Researcher: The target is a methyltransferase from Alphaproteobacteria, possibly just one domain of it. Its site is a largely aromatic patch of helices and loops flanked by arginines, and the binder is a helical miniprotein of 77 residues.

Target: MTLAAPGRDLAVPVGTGRNLALVARHYPKARLVGLDISSEMLRSAEAAIARAGAHERTLLGRADAAAFDPQRLFGEPGFDRVFISYSLSMIPDWERALTQALSVVEPGGALHVADFGQQERLPRWFRGGLRAWLAKFHVTPRAHLFDAGRRAALAHGGAVAEARLYRGYAWAMTISR

Starting binder: MSFEEMFVEFVENGDDEDLEPLKAFIDDISDINPEFAREFYDFAREYYENSDLSPEERRKAERILEHLERLKREYGV

Predicted complex (target, then binder):
């Protein structure tokens, strides 16, 4: 294990900021960047970052996850760690958002994705209840998430690690550059 | 299906391996709107206090109530 110098981390989108706040605690010296299309989400994210004590090392910006320019928005051409948490399931052009996020990962860095899985090992009552709630919020778990990740990794010559968590409640993957 | 139905199904028919997925669900829904943590807690507490639960059912309900109490504290609801 190497304790590397502080990196620059991006949450795409930042949502309520829960994930970026967790990143802030795990990487206490990192400079943090978050983006979201929603001003309401950005307001919530700012509050979450303040509670985590990371306000002075965090920049937040309003942008479309599928089509943003990090240089123009934040003065940064790329990032050491990029995080997509529970959001590809809400983005209609989610494959474009995935490839956009990977394109701003620096060589030697990684894209980390977590989202709703396919509930493959959960009982019927859980699956039914979860899907009813997800439908209310227009959330569509992406059955082909890992396939898309593998295709994106091949285009960049990277590697993919995949995990199925909580009996399929959540899927996670890391695409290394 | 509502949270109320999912909670009752867990208490009455769920196994131990369903606990962490249900907690993850509660976390994610509460992140959308923290008032859901209070609403879920109020229902779960009433069910716990007013139902004739077996020792196993009581233990499962207590695990969820403990989690909801933590979330309520975190969000201030």
């Amino acid at each position: 294990m190497t304790l590397a110098a502080p990196g620059r981390d991006l949450a795409v989108p930042v949502g309520t900021g829960r994930n970026l706040a967790l990143v802030a605690r795990h990487y206490p010296k990192a400079r943090l960047v978050g983006l979201d299309i929603s001003s309401e989400m950005l307001r919530s994210a700012e509050a979450a970052i303040a509670r985590a004590g990371a306000h002075e090392r965090t920049l937040l910006g309003r942008a479309d996850a599928a089509a943003f320019d990090p240089q123009r928005l934040f003065g940064e051409p790329g990032f050491d760690r990029v995080f997509i948490s529970y959001s590809l399931s809400m983005i209609p052009d989610w494959e474009r958002a995935l490839t956009q996020a990977l394109s701003v990962v620096e060589p030697g860095g990684a894209l980390h994705v977590a989202d709703f899985g396919q509930q493959e090992r959960l009982p019927r009552w859980f699956r039914g209840g979860l899907r009813a709630w997800l439908a209310k919020f227009h959330v569509t778990p992406r059955a082909h998430l890992f396939d898309a990740g593998r295709r994106a990794a091949l285009a960049h010559g990277g590697a993919v690690a995949e995990a199925r968590l909580y009996r399929g409640y959540a899927w996670a993957m890391t695409i290394s550059r | 299906m509502s949270f109320e139905e999912m909670f009752v199904e867990f208490v009455e028919n769920g196994d131990d391996e369903d606990l962490e997925p249900l907690k993850a669900f509660i976390d994610d829904i509460s992140d959308i709107n923290p008032e859901f943590a209070r609403e879920f807690y109020d229902f779960a507490r009433e069910y716990y206090e007013n139902s004739d639960l077996s020792p196993e059912e009581r233990r499962k309900a207590e695990r969820i109530l403990e989690h909801l109490e933590r979330l309520k504290r975190e969000y201030g609801v």

Modeller: The binder's first two helices lie against target Trp125, Phe126 and Trp133, and the second also meets Tyr166, Tyr169, Arg18 and Arg167. All structures and outcomes here are computed, with no measurement behind them.

Researcher: Take Phe3Tyr, Pro21Tyr and Asp31Tyr. In helix 1, Phe3 touches target Trp133. In helix 2, Pro21 sits among target Leu122, Phe126, Tyr166 and Arg167, while Asp31 bonds with Thr16 and Arg18.

Modeller: Predicted affinity decreases sharply, so the starting design remains the incumbent. No reliable binding arrangement emerges. Tyrosine may be too large for the proline's niche, but any of the changes could be responsible.

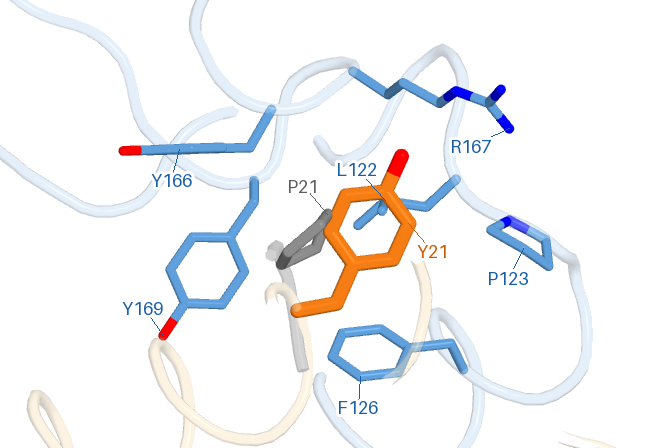
Pro21Tyr, with the old side chain gray, the new one orange, and target residues including Leu122, Phe126 and Tyr166 blue. Here and below, any dashes link polar atoms that lie close in one sampled model; some don't hold up in repeat predictions, and the text doesn't count them.

Researcher: What about Ser2Ala, in the opening loop, where serine has no lasting contact?

Modeller: Predicted affinity is essentially unchanged, and the incumbent stays. Alanine meets target Gly129 and Trp133, while binder Met1 leaves Trp125 and Gly129, perhaps an even trade.

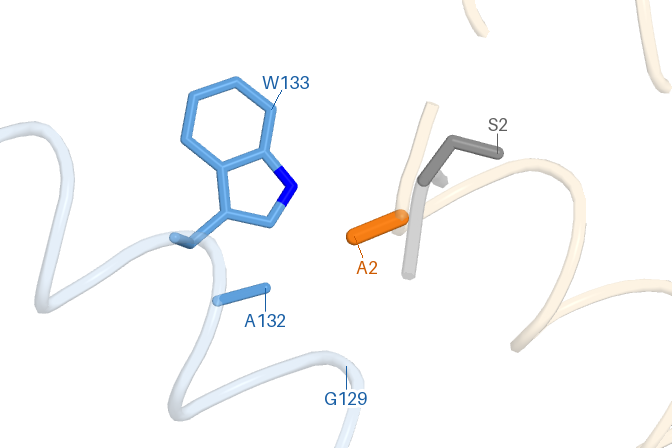
Ser2Ala beside target Gly129, Ala132 and Trp133.

Researcher: And Asp28His, in helix 2? The aspartate pairs with target Arg18, touches Tyr86 and hydrogen-bonds to Tyr169.

Modeller: Predicted affinity increases, making this mutant the incumbent. Histidine gives up the salt bridge, keeps both tyrosine interactions and reaches target Phe116. The backbone of binder Phe25 also gains a hydrogen bond to Tyr169. A polar ring probably suits this aromatic corner better than a carboxylate.

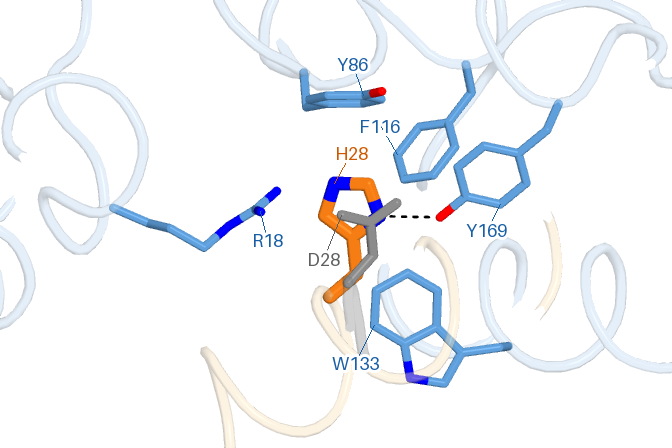
Asp28His among target Arg18, Tyr86, Phe116 and Tyr169.

Researcher: Consider Leu22Phe, Ala24Leu and Phe36Leu. In helix 2, Leu22 touches target Phe126 and Ala24 touches Tyr169. Phe36, in helix 3, has no stable contact.

Modeller: Together they increase predicted affinity and join His28 in the incumbent. Phe22 stays against target Phe126, Leu24 adds Tyr166, and Leu36 reaches Trp133. Binder Ile29 also gains target Phe137. Fuller hydrophobic coverage is the likely reason, though no single change can take the credit.

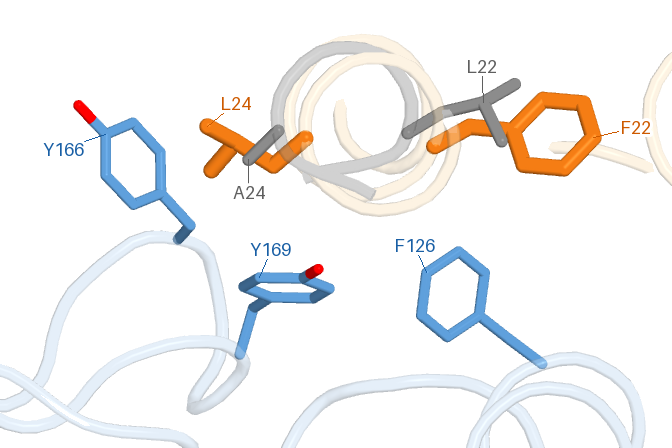
Ala24Leu and Leu22Phe with target Phe126, Tyr166 and Tyr169.

Researcher: How do Asp31Ser, Ile32Leu and Phe40Trp fare? Asp31 contacts target Thr16 and Arg18, Ile32 meets Phe137, and Phe40, in helix 3, meets Trp133.

Modeller: Predicted affinity holds level, so none is kept. Ser31 loses its contacts, the other two retain their partners, and binder Asn33 gains target Phe137. The aspartate's hydrogen bond seems dispensable, or is compensated for.

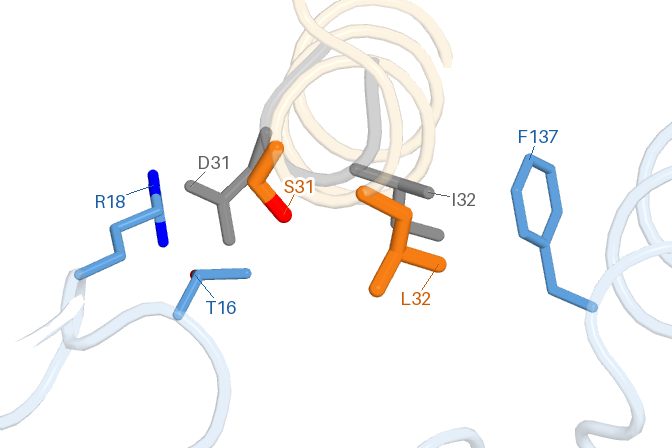
Asp31Ser and Ile32Leu near target Thr16, Arg18 and Phe137.

Researcher: What of Asp18Trp? Early in helix 2, the aspartate touches target Pro123 and forms a salt bridge with Arg167.

Modeller: There is no appreciable shift in predicted affinity, and Asp18 stays. Tryptophan covers target Leu122, Pro123 and Trp125, but both this position and binder Asp15 lose their bridges to Arg167. Added packing may offset lost charge pairing.

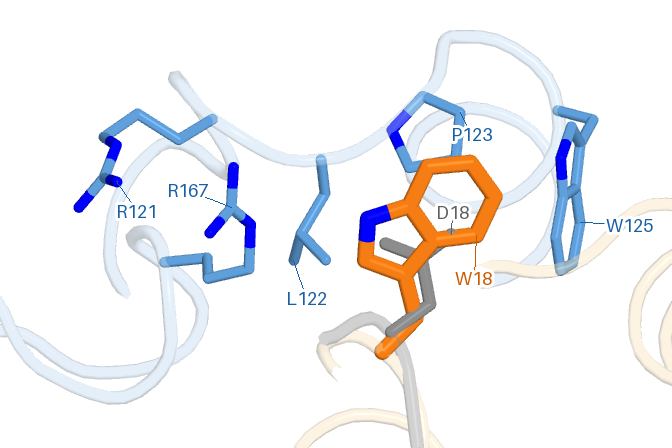
Asp18Trp with target Leu122, Pro123, Trp125 and Arg167.

Researcher: Now Glu9Lys, Pro21Lys and Ile29Leu. Glu9 rests on target Trp125, Pro21 on Leu122, Phe126, Tyr166 and Tyr169, and Ile29 on Trp133 and Phe137.

Modeller: A large decrease in predicted affinity rules this mutant out. Lys9 and Leu29 keep their partners, but Lys21 lies near target Arg167, which loses its bridges to binder Asp15 and Asp18. Repulsion between positive charges plausibly contributes.

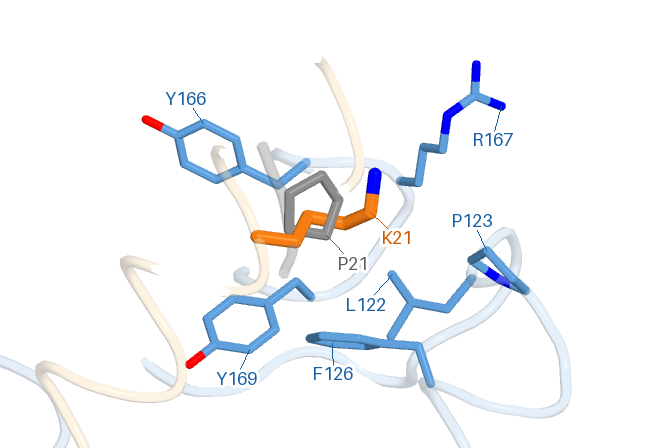
Pro21Lys among target Leu122, Phe126, Tyr166 and Arg167.

Researcher: And Ile64Val, in helix 4, with no regular target contact?

Modeller: Predicted affinity stays about the same, as valine makes no contact either. A methyl group away from the interface probably matters little, and the incumbent stands.

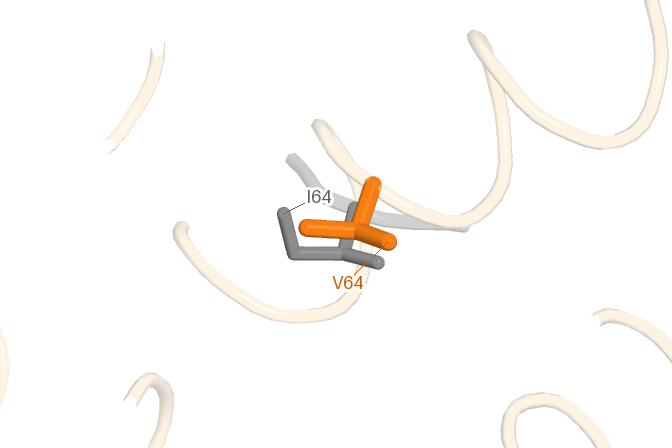
Ile64Val, with no target residue near enough to draw.

Researcher: What happens with Phe10Arg, Gly14Leu and Phe22Leu? Phe10 lies against target Trp125, the loop residue Gly14 grazes it, and Phe22 contacts Phe126.

Modeller: Predicted affinity decreases steeply, and the mutant is dropped. The new side chains reach the same partners, but the binder shifts, and its Met1 and Glu9 leave Trp125. Losing aromatic rings or a flexible glycine may alter how the helices sit together.

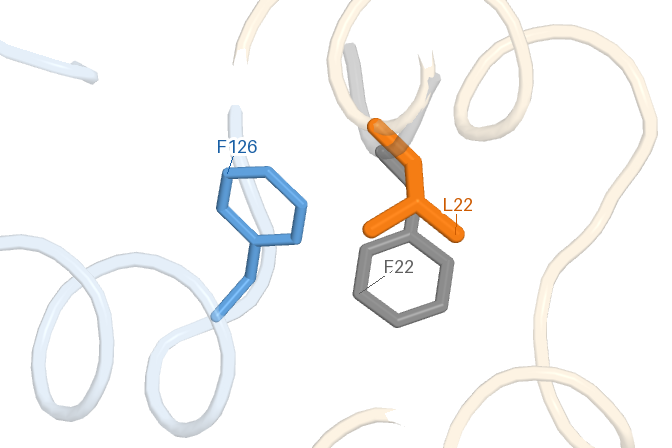
Phe22Leu beside target Phe126.

Researcher: Take Pro21Phe, Asp31Thr and Phe40Ile. Pro21 occupies its niche, Asp31 meets target Thr16 and Arg18, and Phe40 meets Trp133.

Modeller: These greatly decrease predicted affinity, leaving the incumbent in place. Phe21 trades target Tyr166 for Pro123, Thr31 only brushes its partners, and Ile40 loses Trp133. Crowding at position 21 and thinner cover on Trp133 could both matter.

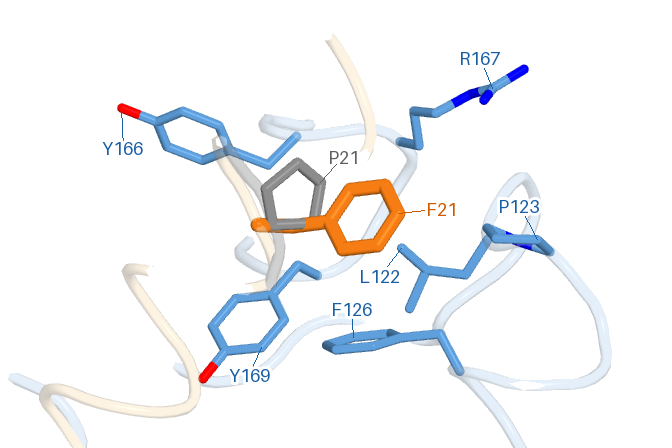
Pro21Phe among target Leu122, Pro123, Phe126 and Tyr169.

Researcher: How about Met1Val, Phe25Asn and Ile29Gln? All three original residues contact target Trp133. Met1 also touches Trp125, Phe25 touches Leu130 and Tyr169, and Ile29 touches Phe137.

Modeller: Predicted affinity decreases, so nothing carries forward. Val1 moves to target Gly129, Asn25 hydrogen-bonds to Tyr169 but loses Leu130 and Trp133, and Gln29 loses Phe137. Polar amides are probably a poor match for this greasy surface.

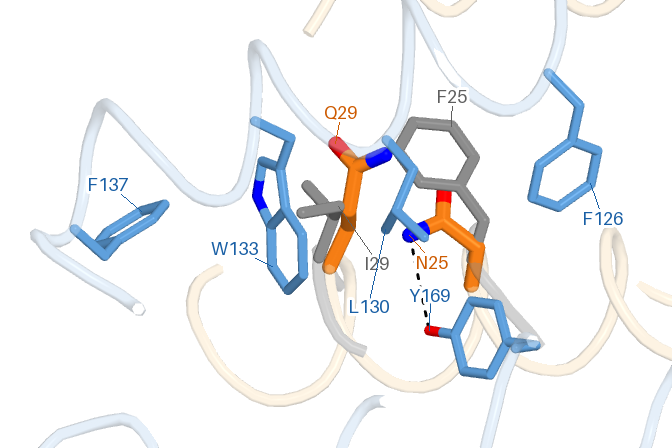
Phe25Asn and Ile29Gln with target Leu130, Trp133, Phe137 and Tyr169.

Researcher: And Pro21Leu, Leu24Gln and Phe25Met? Pro21 and Leu24 share target Tyr166 and Tyr169, while Phe25 spans Leu130, Trp133 and Tyr169.

Modeller: The incumbent stays, because predicted affinity decreases. Leu21 and Gln24 keep their partners, and Met25 swaps packing against target Tyr169 for Phe126. Binder Met1, Phe10 and Asp15 lose interactions while others gain some, so the contacts offer no clear explanation.

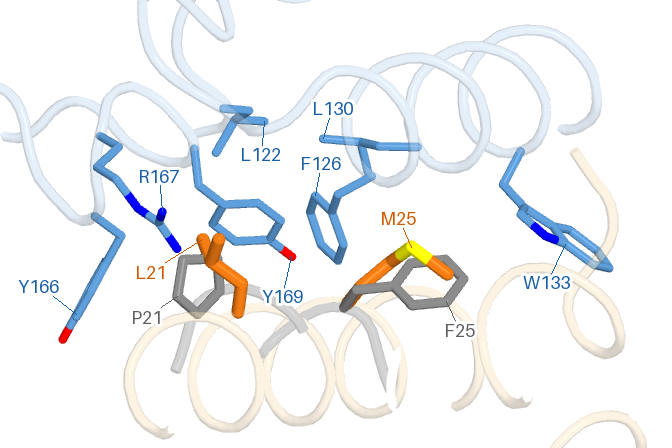
Pro21Leu and Phe25Met with target Phe126, Leu130, Trp133 and Tyr169.

Researcher: Consider Phe10Leu, Pro21Leu and His28Leu. Phe10 touches target Trp125, Pro21 fills its niche, and His28 contacts Tyr86, Phe116 and Tyr169.

Modeller: The decrease in predicted affinity is large, and the mutant is set aside. Leu10 and Leu21 retain their partners, but Leu28 keeps only target Phe116. Losing histidine's ring and its hydrogen bond to Tyr169 may compound a cost of replacing proline.

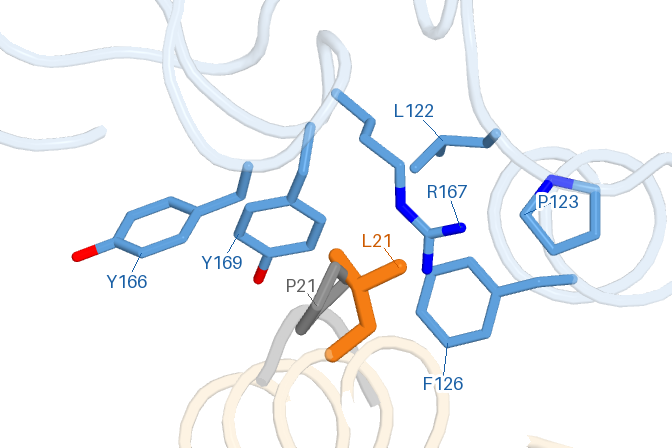
Pro21Leu among target Leu122, Phe126, Tyr166 and Tyr169.

Researcher: What about Ser30Thr, in helix 2, where serine has no consistent target contact?

Modeller: It leaves predicted affinity much as it is and is not adopted. Threonine finds no partner either, presumably because it faces away from the site.

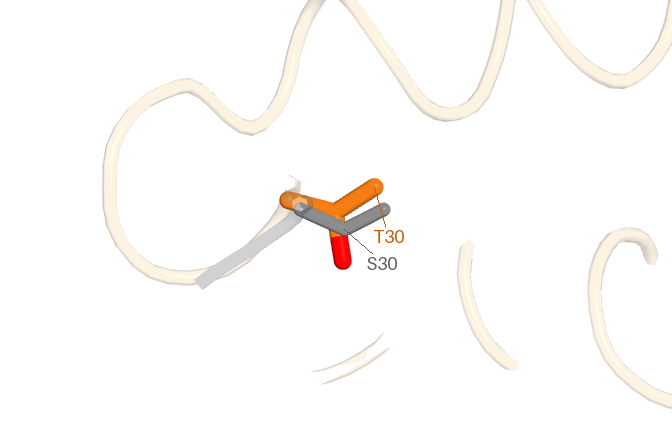
Ser30Thr, with no target residue close enough to show.

Researcher: And Met1Leu, Met6Leu and Ile29Leu? Met1 contacts target Trp125 and Trp133, Met6 lies over Gly129, and Ile29 meets Trp133 and Phe137.

Modeller: This mutant decreases predicted affinity and is not kept. Leu1 loses target Trp125, Leu6 gains it, and Leu29 has the same partners as before. The contacts do not explain the result, though side-chain shape may matter.

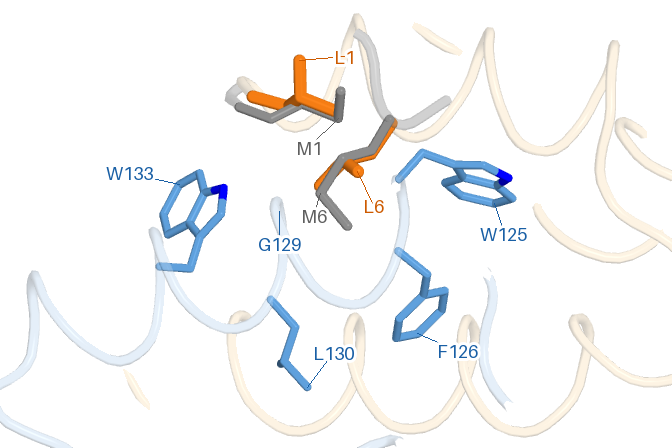
Met1Leu and Met6Leu near target Trp125, Gly129 and Trp133.

Researcher: Which design comes out best overall?

Modeller: The incumbent carrying Leu22Phe, Ala24Leu, Asp28His and Phe36Leu. It has a confidently modelled interface and higher predicted affinity than the start.

Its sequence: MSFEEMFVEFVENGDDEDLEPFKLFIDHISDINPELAREFYDFAREYYENSDLSPEERRKAERILEHLERLKREYGV

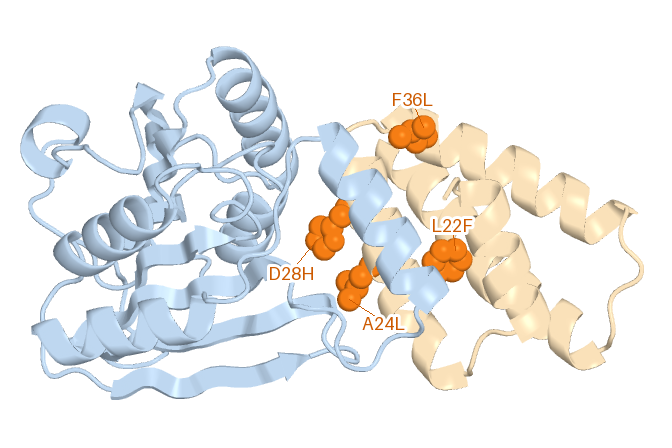
The whole complex, with the target pale blue, the binder pale orange and the side chains that differ from the start as orange spheres.

Researcher: So what does this target want from a binder?

Modeller: The predictions favor a hydrophobic face on helix 2. It has compact Pro21 among target Leu122, Phe126, Tyr166 and Tyr169, Phe22 against Phe126, Leu24 across the two tyrosines, Phe25 over Leu130 and Trp133, and Ile29 against Trp133 and Phe137. Position 28 favors a ring that can hydrogen-bond, and histidine there is the only gain traced to a single change. Around this core, binder Phe10 covers target Trp125, Leu36 and Phe40 cover Trp133, and acidic residues at 15, 17 and 18 pair with Arg167.

The predictions disfavor bulky or positive residues at binder position 21, polar amides at 25 and 29, and removing the rings at 10, 22, 25 and 28. Each of those warnings comes from combined changes, so the cost at any one position remains an inference.